# Antibody recognition of a T9SS type A sorting domain

The target is a T9SS type A sorting domain-containing protein from an Aerophobetes bacterium, possibly one domain of a longer chain.

Target sequence: MRADLKVGLPAVAPALESLIVYPNPFKAAAGHSYITFEALTKEVTIRIFTLSGELVRKVELPFQYSWNWDLKNEQGEDVARGIYLYLVTNEAGEMRRGKIAVL

Starting antibody Fv: VH: QVQLQQPGSELVRPGASVKLSCKASGYTITNDFMHWVKQRPGQGLEWIGNILDGFGIINYNEKFKRKATLTVDTSSNTAYMELSSLTSEDSAVYFCTVNSGKYWGQGTSVTVSS VL: DVVMTQTPLSLPVSLGDQASISCRSSQSLLASDGNNYLHWYLQKPGQSPKLLIYKASNRASGVPDRFSGSGSGTDFTLKISRVEAEDLGVYFCSQDLRDLYTFGGGTKLEIK

Here is the predicted structure of the unmutated complex.
Amino acid sequence: MRADLKVGLPAVAPALESLIVYPNPFKAAAGHSYITFEALTKEVTIRIFTLSGELVRKVELPFQYSWNWDLKNEQGEDVARGIYLYLVTNEAGEMRRGKIAVL
Amino acid sequence: QVQLQQPGSELVRPGASVKLSCKASGYTITNDFMHWVKQRPGQGLEWIGNILDGFGIINYNEKFKRKATLTVDTSSNTAYMELSSLTSEDSAVYFCTVNSGKYWGQGTSVTVSS
Amino acid sequence: DVVMTQTPLSLPVSLGDQASISCRSSQSLLASDGNNYLHWYLQKPGQSPKLLIYKASNRASGVPDRFSGSGSGTDFTLKISRVEAEDLGVYFCSQDLRDLYTFGGGTKLEIK
């Protein structure tokens, strides 16, 4: 039942505690097309950085259970292979962070 | 609920340094960039820099790169900005702010007295 | 650097007038998430700035509906439909597209 995206408000997670980010590592050769951030709460900000701390992508999502990162930077360019940092925060003051590998 | 507490004023001598504090309550300081902003009397707002402590990310406006040093003490939920080699040009109100300016400190008035 | 140009520098009005303030950026503020990372603030003398409008068109909590923001990309406008005495002060726009703020020069809204 995907009618929740079209008929009523979709369910969001009650807390970022359940956040999962996959696949990790991301492998284009294995047919992976995007990295999914799943079990988001309302009013989420997702930031992706290089290891040196340069911002790659920022999105603010008001009411969305998941978000797919297409492996592109803010200019629409494919990111290089490497390790990336992510930070997921919400207006409730919760935070989750981690690393993802792009192969 | 969210408050950013800053001391009201600091009187300092030229050539000295001052360390300004911004204590957050109701807001975990590692959840967003903490920004610092300068305002001279009757002037506009100048962005000094920001810090995201959890990843060790610090950005400075080039104008302030040799003037300001940003740090965070996570145990006290307090951000700091140290201003060095003070001159009269540093006399200003200094604000901290988070969340795209949703929350601002009251500002610290720094007066550099010759 | 993203340069923010704000006009006019001073806007004299009578109470009850409509007011319009412009902010232009040297680069597009429209991000891939569909948001324009442009914000408006009011600063009264001796106070910190207070957020009025975030992401170009969203009123912050407690902000009266006589304030509205519009625009996308590089050109943005703040409108006040009926100016009241409490609206007087200096208005600033800002951008934080990559978390690196720049501010407009300010517009002083004052009684003529």

The site lies mostly on β-strands, where a hydrophobic patch of F49, L85 and L87 is accompanied by charged R47, K58, E60 and R97. Loops contribute E74 and E91. Residues marked VH or VL belong to the antibody and all others to the target, with each chain numbered sequentially.

All structures and outcomes here are computational predictions, based on a model's assessment of the interface rather than on measurement. Each candidate is built on the incumbent, the best design so far, and compared with it. Mutations come in pairs, so individual contributions can only be inferred.

## Candidate 1

With VL D33K + VL D96Y, the antibody ranks far worse. Originally VL D33 in CDR-L1 rests against V59 and hydrogen-bonds to the E60 backbone, while VL D96 in CDR-L3 bonds to K58 through its own backbone. The model cannot place the mutant reliably, perhaps because two acids are lost beside a target lysine.

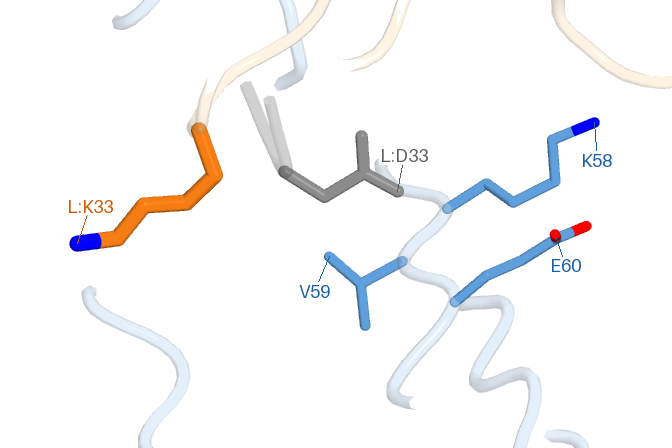
VL D33K overlaid on the earlier pose near K58, V59 and E60, with the old side chain gray, the new one orange and target residues blue. Each close-up shows one of several predicted models, with close polar atoms joined by dashes; the text counts only contacts that most of the models share.

## Candidate 2

VH N31S + VL K55N makes a much poorer predicted binder, with an uncertain pose. In the incumbent, VH N31 in CDR-H1 touches M95 and bonds to the G93 backbone, and VL K55 in CDR-L2 forms a salt bridge with E60. Both replacements are shorter, and asparagine cannot supply the lysine's charge.

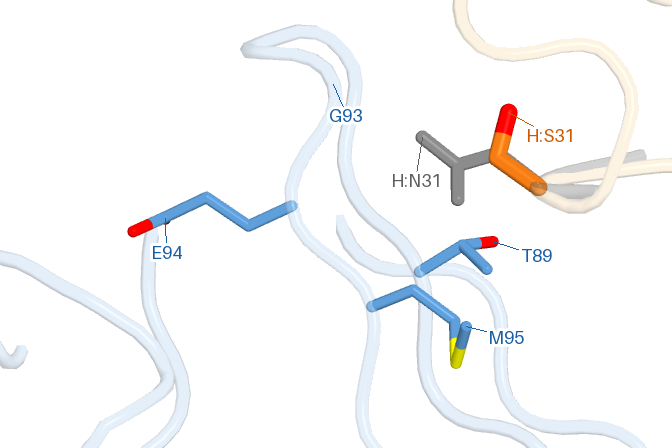
VH N31S overlaid on the earlier pose near T89, G93, E94 and M95.

## Candidate 3

The calculation strongly disfavors VH G54N + VL D99A and finds no dependable binding mode. VH G54 in CDR-H2 makes a backbone hydrogen bond to R97, and VL D99 in CDR-L3 pairs with both R47 and K58. Alanine cannot form those salt bridges, a plausible cause of the loss.

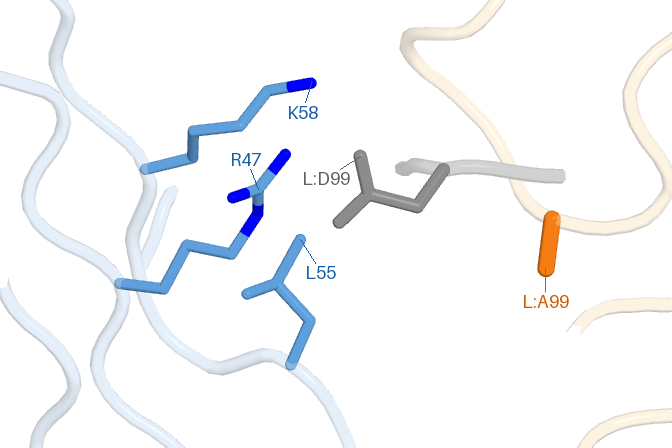
VL D99A overlaid on the earlier pose near R47, L55 and K58.

## Candidate 4

VL S32G + VL R98K is less likely to bind, by the model. VL S32 in CDR-L1 hydrogen-bonds to R57 and E74, which glycine only grazes. In CDR-L3, the lysine lies against L55 but lacks the arginine's bond to its backbone. Both changes give up directional polar contacts.

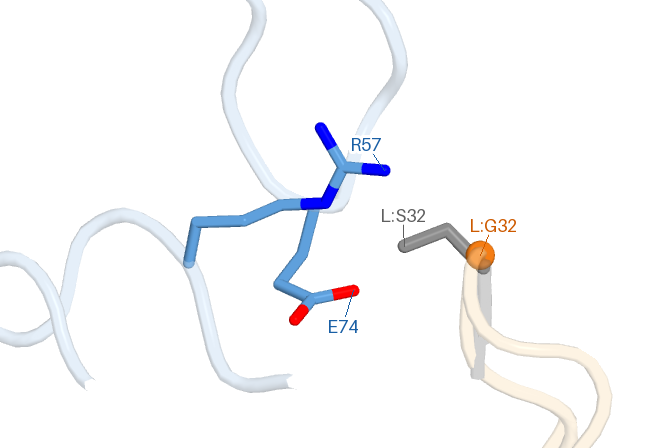
VL S32G beside R57 and E74.

## Candidate 5

VH F33S + VL D96T ranks far worse, and its placement is unresolved. Serine removes the CDR-H1 ring that meets F49, probably leaving part of the hydrophobic patch uncovered. Threonine may also disturb the backbone bond from VL D96 to K58.

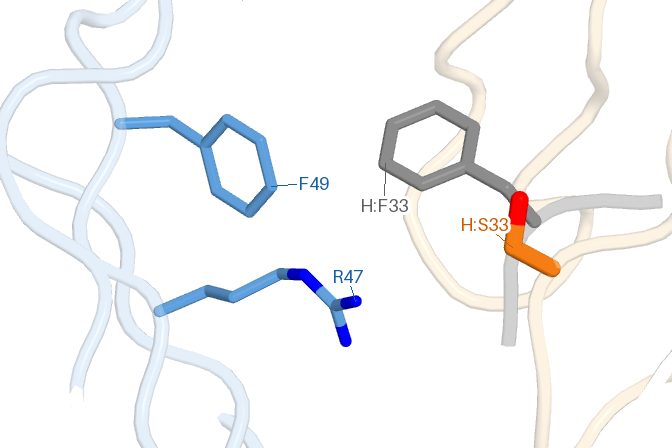
VH F33S overlaid on the earlier pose near R47 and F49.

## Candidate 6

For VH I57Q + VL A31Y, predicted binding is much poorer. VH I57 in CDR-H2 covers F49 and G53, a surface ill suited to a polar amide. VL A31 only brushes E74, and tyrosine adds considerable bulk there. Without a trustworthy pose, neither explanation can be checked.

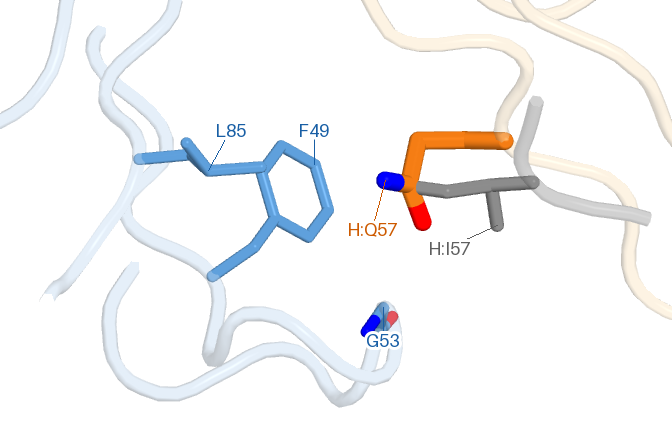
VH I57Q near F49, G53 and L85.

## Candidate 7

VH K102E + VL Y37H is strongly disfavored by the calculation. The charge reversal in CDR-H3 turns a salt bridge with E91 into a close approach of two acids, the likeliest penalty. In CDR-L1, histidine keeps the tyrosine's contact with E60 but not with K58, and VL S32 loses its backbone bond to E74.

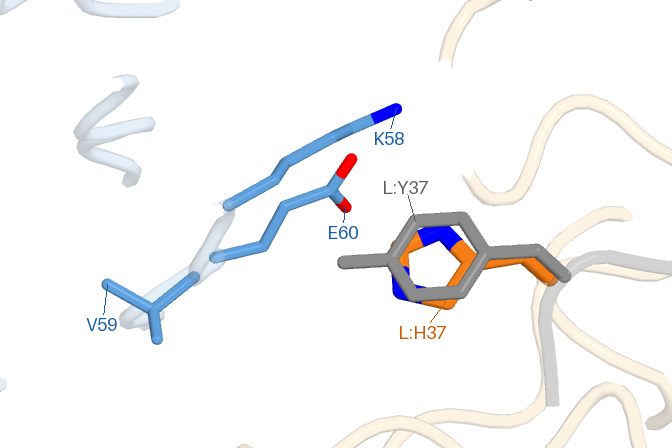
VL Y37H beside K58, V59 and E60.

## Candidate 8

VL Y37V + VL Y101L ranks better and becomes the incumbent. Valine gives up the tyrosine's packing against K58 and E60, and VL position 101 in CDR-L3 has no persistent target contact before or after. The VH N31 bond to G93, the VH D32 salt bridge to R47 and the VL S32 backbone bond to E74 also disappear. The contacts do not explain this gain.

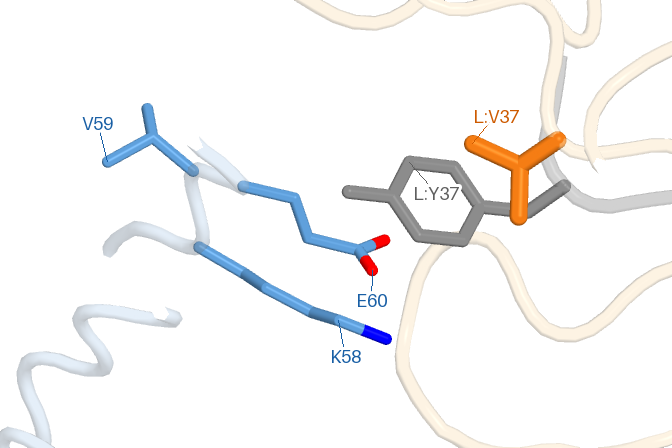
VL Y37V beside K58, V59 and E60.

## Candidate 9

VH L52F + VL D33S yields a poorer predicted binder. VH L52 in CDR-H2 spans F49 and L87, whereas phenylalanine meets L87, T89 and M95. VH F33 also loses F49, and VH F55 and VH I57 each shed a contact, suggesting that the larger ring unsettles the cluster. Serine, meanwhile, forfeits the aspartate's hold on V59 and the E60 backbone.

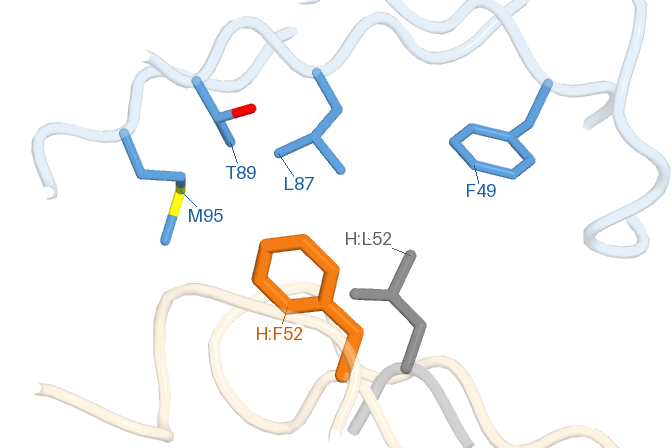
VH L52F among F49, L87, T89 and M95.

## Candidate 10

By the model, VH F55V + VL D96P is far less likely to bind. VH F55 in CDR-H2 reaches across F49, L85, Y86, L87 and R97, but the small valine only skims the last two. Proline loses the backbone bond to K58. Regaining the VH N31 bond to G93 and the VH D32 bridge to R47 does not compensate.

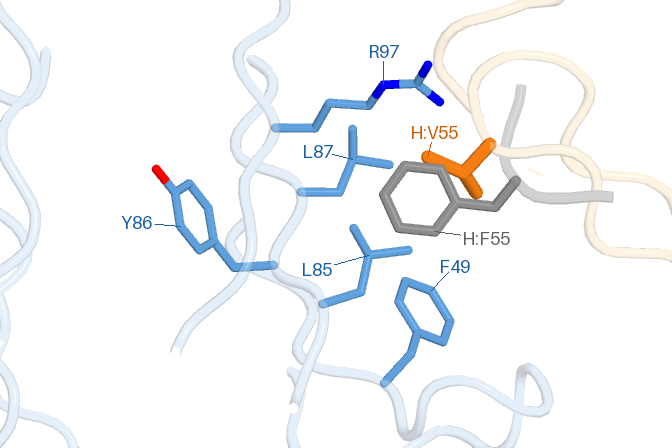
VH F55V against F49, L85, Y86, L87 and R97.

## Candidate 11

The calculation favors VH M34L + VH S100K, and both mutations are carried forward. Neither original residue has a lasting target contact, nor does the new leucine in CDR-H1. The CDR-H3 lysine, however, reaches T45 and forms a salt bridge with E60, which may outweigh its proximity to positive R47 and K58. VH N31 regains G93, and VH D32 engages R47 and T89.

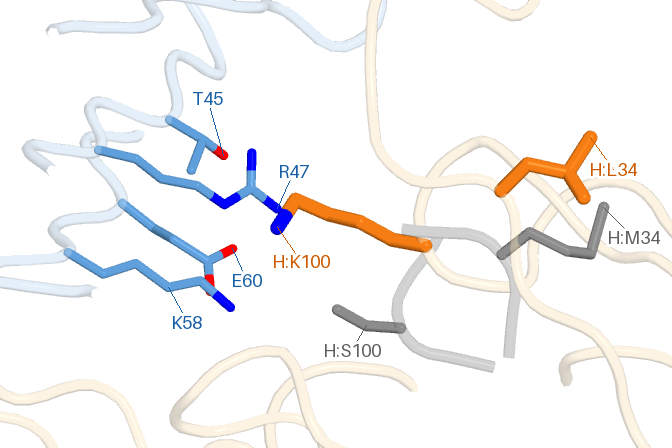
VH S100K and VH M34L, shown with T45, R47, K58 and E60.

## Candidate 12

VH T30A + VH F55I ranks worse. Alanine drops a marginal CDR-H1 contact with M95. Isoleucine retains F49, L87 and R97 but misses L85 and Y86, so hydrophobicity alone seems insufficient without the ring's reach. VH D32 also loses R47 and T89, although hydrogen bonds to E91 and E74 appear elsewhere.

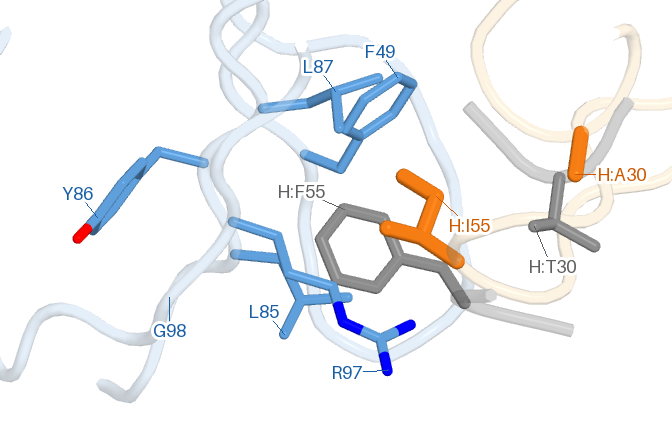
VH F55I and VH T30A, shown with F49, L85, Y86, L87, R97 and G98.

## Candidate 13

VH F55R + VL S32P is a far poorer predicted binder. Arginine touches L85 and R97 and bonds to the G98 backbone, but abandons F49, Y86 and L87 and brings positive charge beside R97. Proline rests against R57 and E74 without the serine's hydrogen bond to R57. The VH K100 bridge to E60 also breaks.

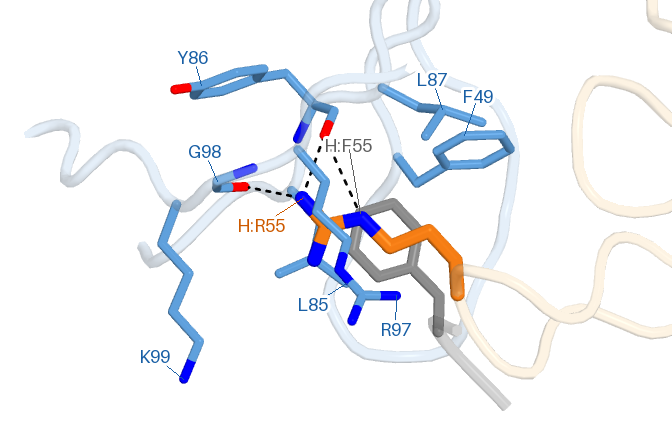
VH F55R near F49, L85, Y86, L87, R97, G98 and K99.

## Candidate 14

VH D32L + VL D99S is heavily disfavored, and the model settles on no reliable pose. Both aspartates pair with R47, and VL D99 also with K58, so this basic patch loses two counter-charges. Candidate 8 ranks better despite losing the VH D32 bridge, which points tentatively to VL D99 as the more important acid.

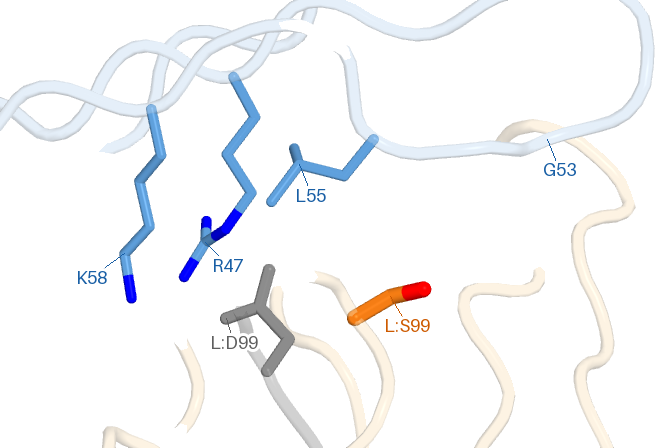
VL D99S near R47, G53, L55 and K58.

## Candidate 15

With VH I57V + VL D96Q, the design ranks much worse. Valine preserves the contacts with F49 and G53, but glutamine loses the backbone bond to K58, and VH K100 shifts from T45 toward E91. All four candidates that replace VL D96 fare badly. Its aspartate may support the loop's shape or complement the nearby positive charge, though it is never changed alone.

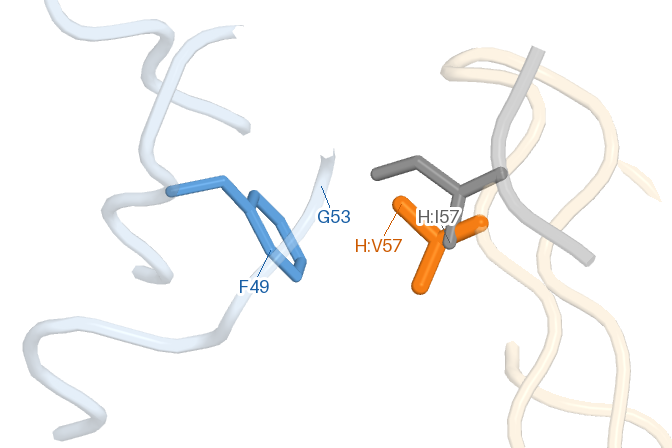
VH I57V beside F49 and G53.

## Candidate 16

VH G54V + VL V37Y is more likely to bind, by the model, and becomes the incumbent. Valine keeps the glycine's backbone bond to R97 and adds packing against L87 and R97, plausibly extending the hydrophobic cluster. The restored tyrosine again meets K58 and E60, and VL S32 recovers its bonds to E74. The gain comes despite VH N31 losing G93 and VH D32 losing R47 and T89.

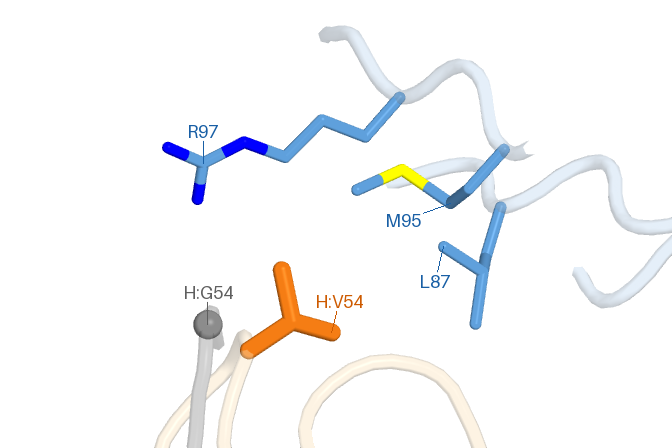
VH G54V beside L87, M95 and R97.

## Candidate 17

VH F55Y + VL L97V ranks about the same, so the incumbent stays. Tyrosine keeps the phenylalanine's contacts and adds hydrogen bonds to the Y86 and G98 backbones, but VH V54 loses L87. The cost of desolvating a hydroxyl may offset the new bonds. Leucine and valine in CDR-L3 both have only a glancing contact with K58.

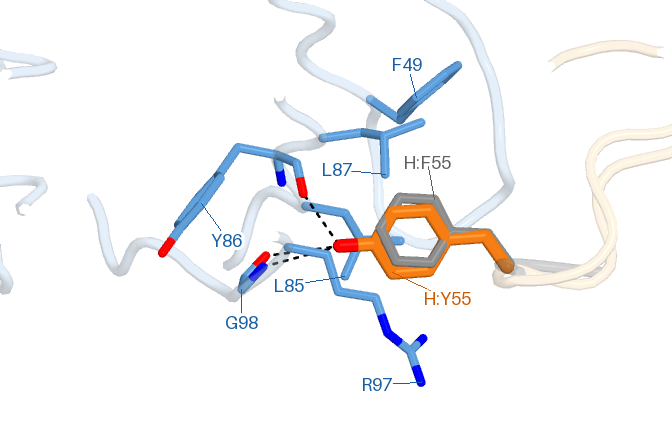
VH F55Y against F49, L85, Y86, L87, R97 and G98.

## The final design

Candidate 16 is the best overall, ranking far better than the start with a confidently predicted interface. It carries VH M34L + VH G54V + VH S100K + VL Y101L, with VL position 37 back to tyrosine.

Final sequence: VH: QVQLQQPGSELVRPGASVKLSCKASGYTITNDFLHWVKQRPGQGLEWIGNILDVFGIINYNEKFKRKATLTVDTSSNTAYMELSSLTSEDSAVYFCTVNKGKYWGQGTSVTVSS VL: DVVMTQTPLSLPVSLGDQASISCRSSQSLLASDGNNYLHWYLQKPGQSPKLLIYKASNRASGVPDRFSGSGSGTDFTLKISRVEAEDLGVYFCSQDLRDLLTFGGGTKLEIK

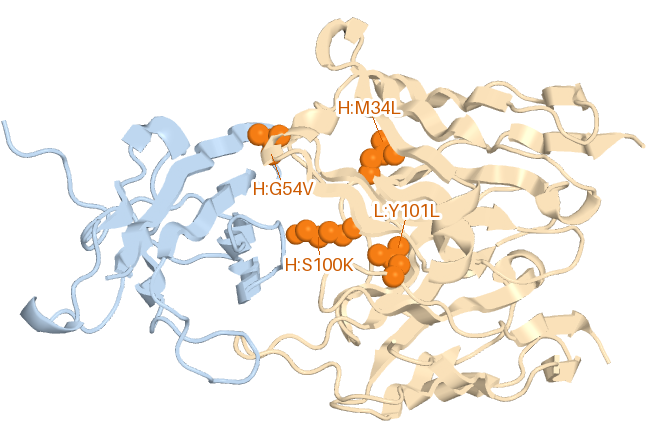
The final complex, with the target pale blue, the antibody pale orange and side chains that differ from the start as orange spheres.

## What the target asks of a binder

The predictions favor a close-fitting hydrophobic cluster over F49, L85 and L87. At its center is an aromatic ring at VH 55, either phenylalanine or tyrosine, supported by VH F33, VH L52, VH V54 and VH I57.

Around it, they favor complementary charges: VL D99 against R47 and K58, VH K100 and VL K55 against E60, and VH K102 against E91. VL S32, VL D33 and VL D96 supply hydrogen bonds along the R57–E60 strand and to E74. VL Y37 fits against K58 and E60, although valine there also appears in improved designs.

The changes to avoid, by these paired comparisons, are an aliphatic or charged residue at VH 55, polar residues at VH 33 or VH 57, extra bulk at VH 52, an acid facing E91, and replacement of VL S32 or the aspartates at VL 33, 96 and 99.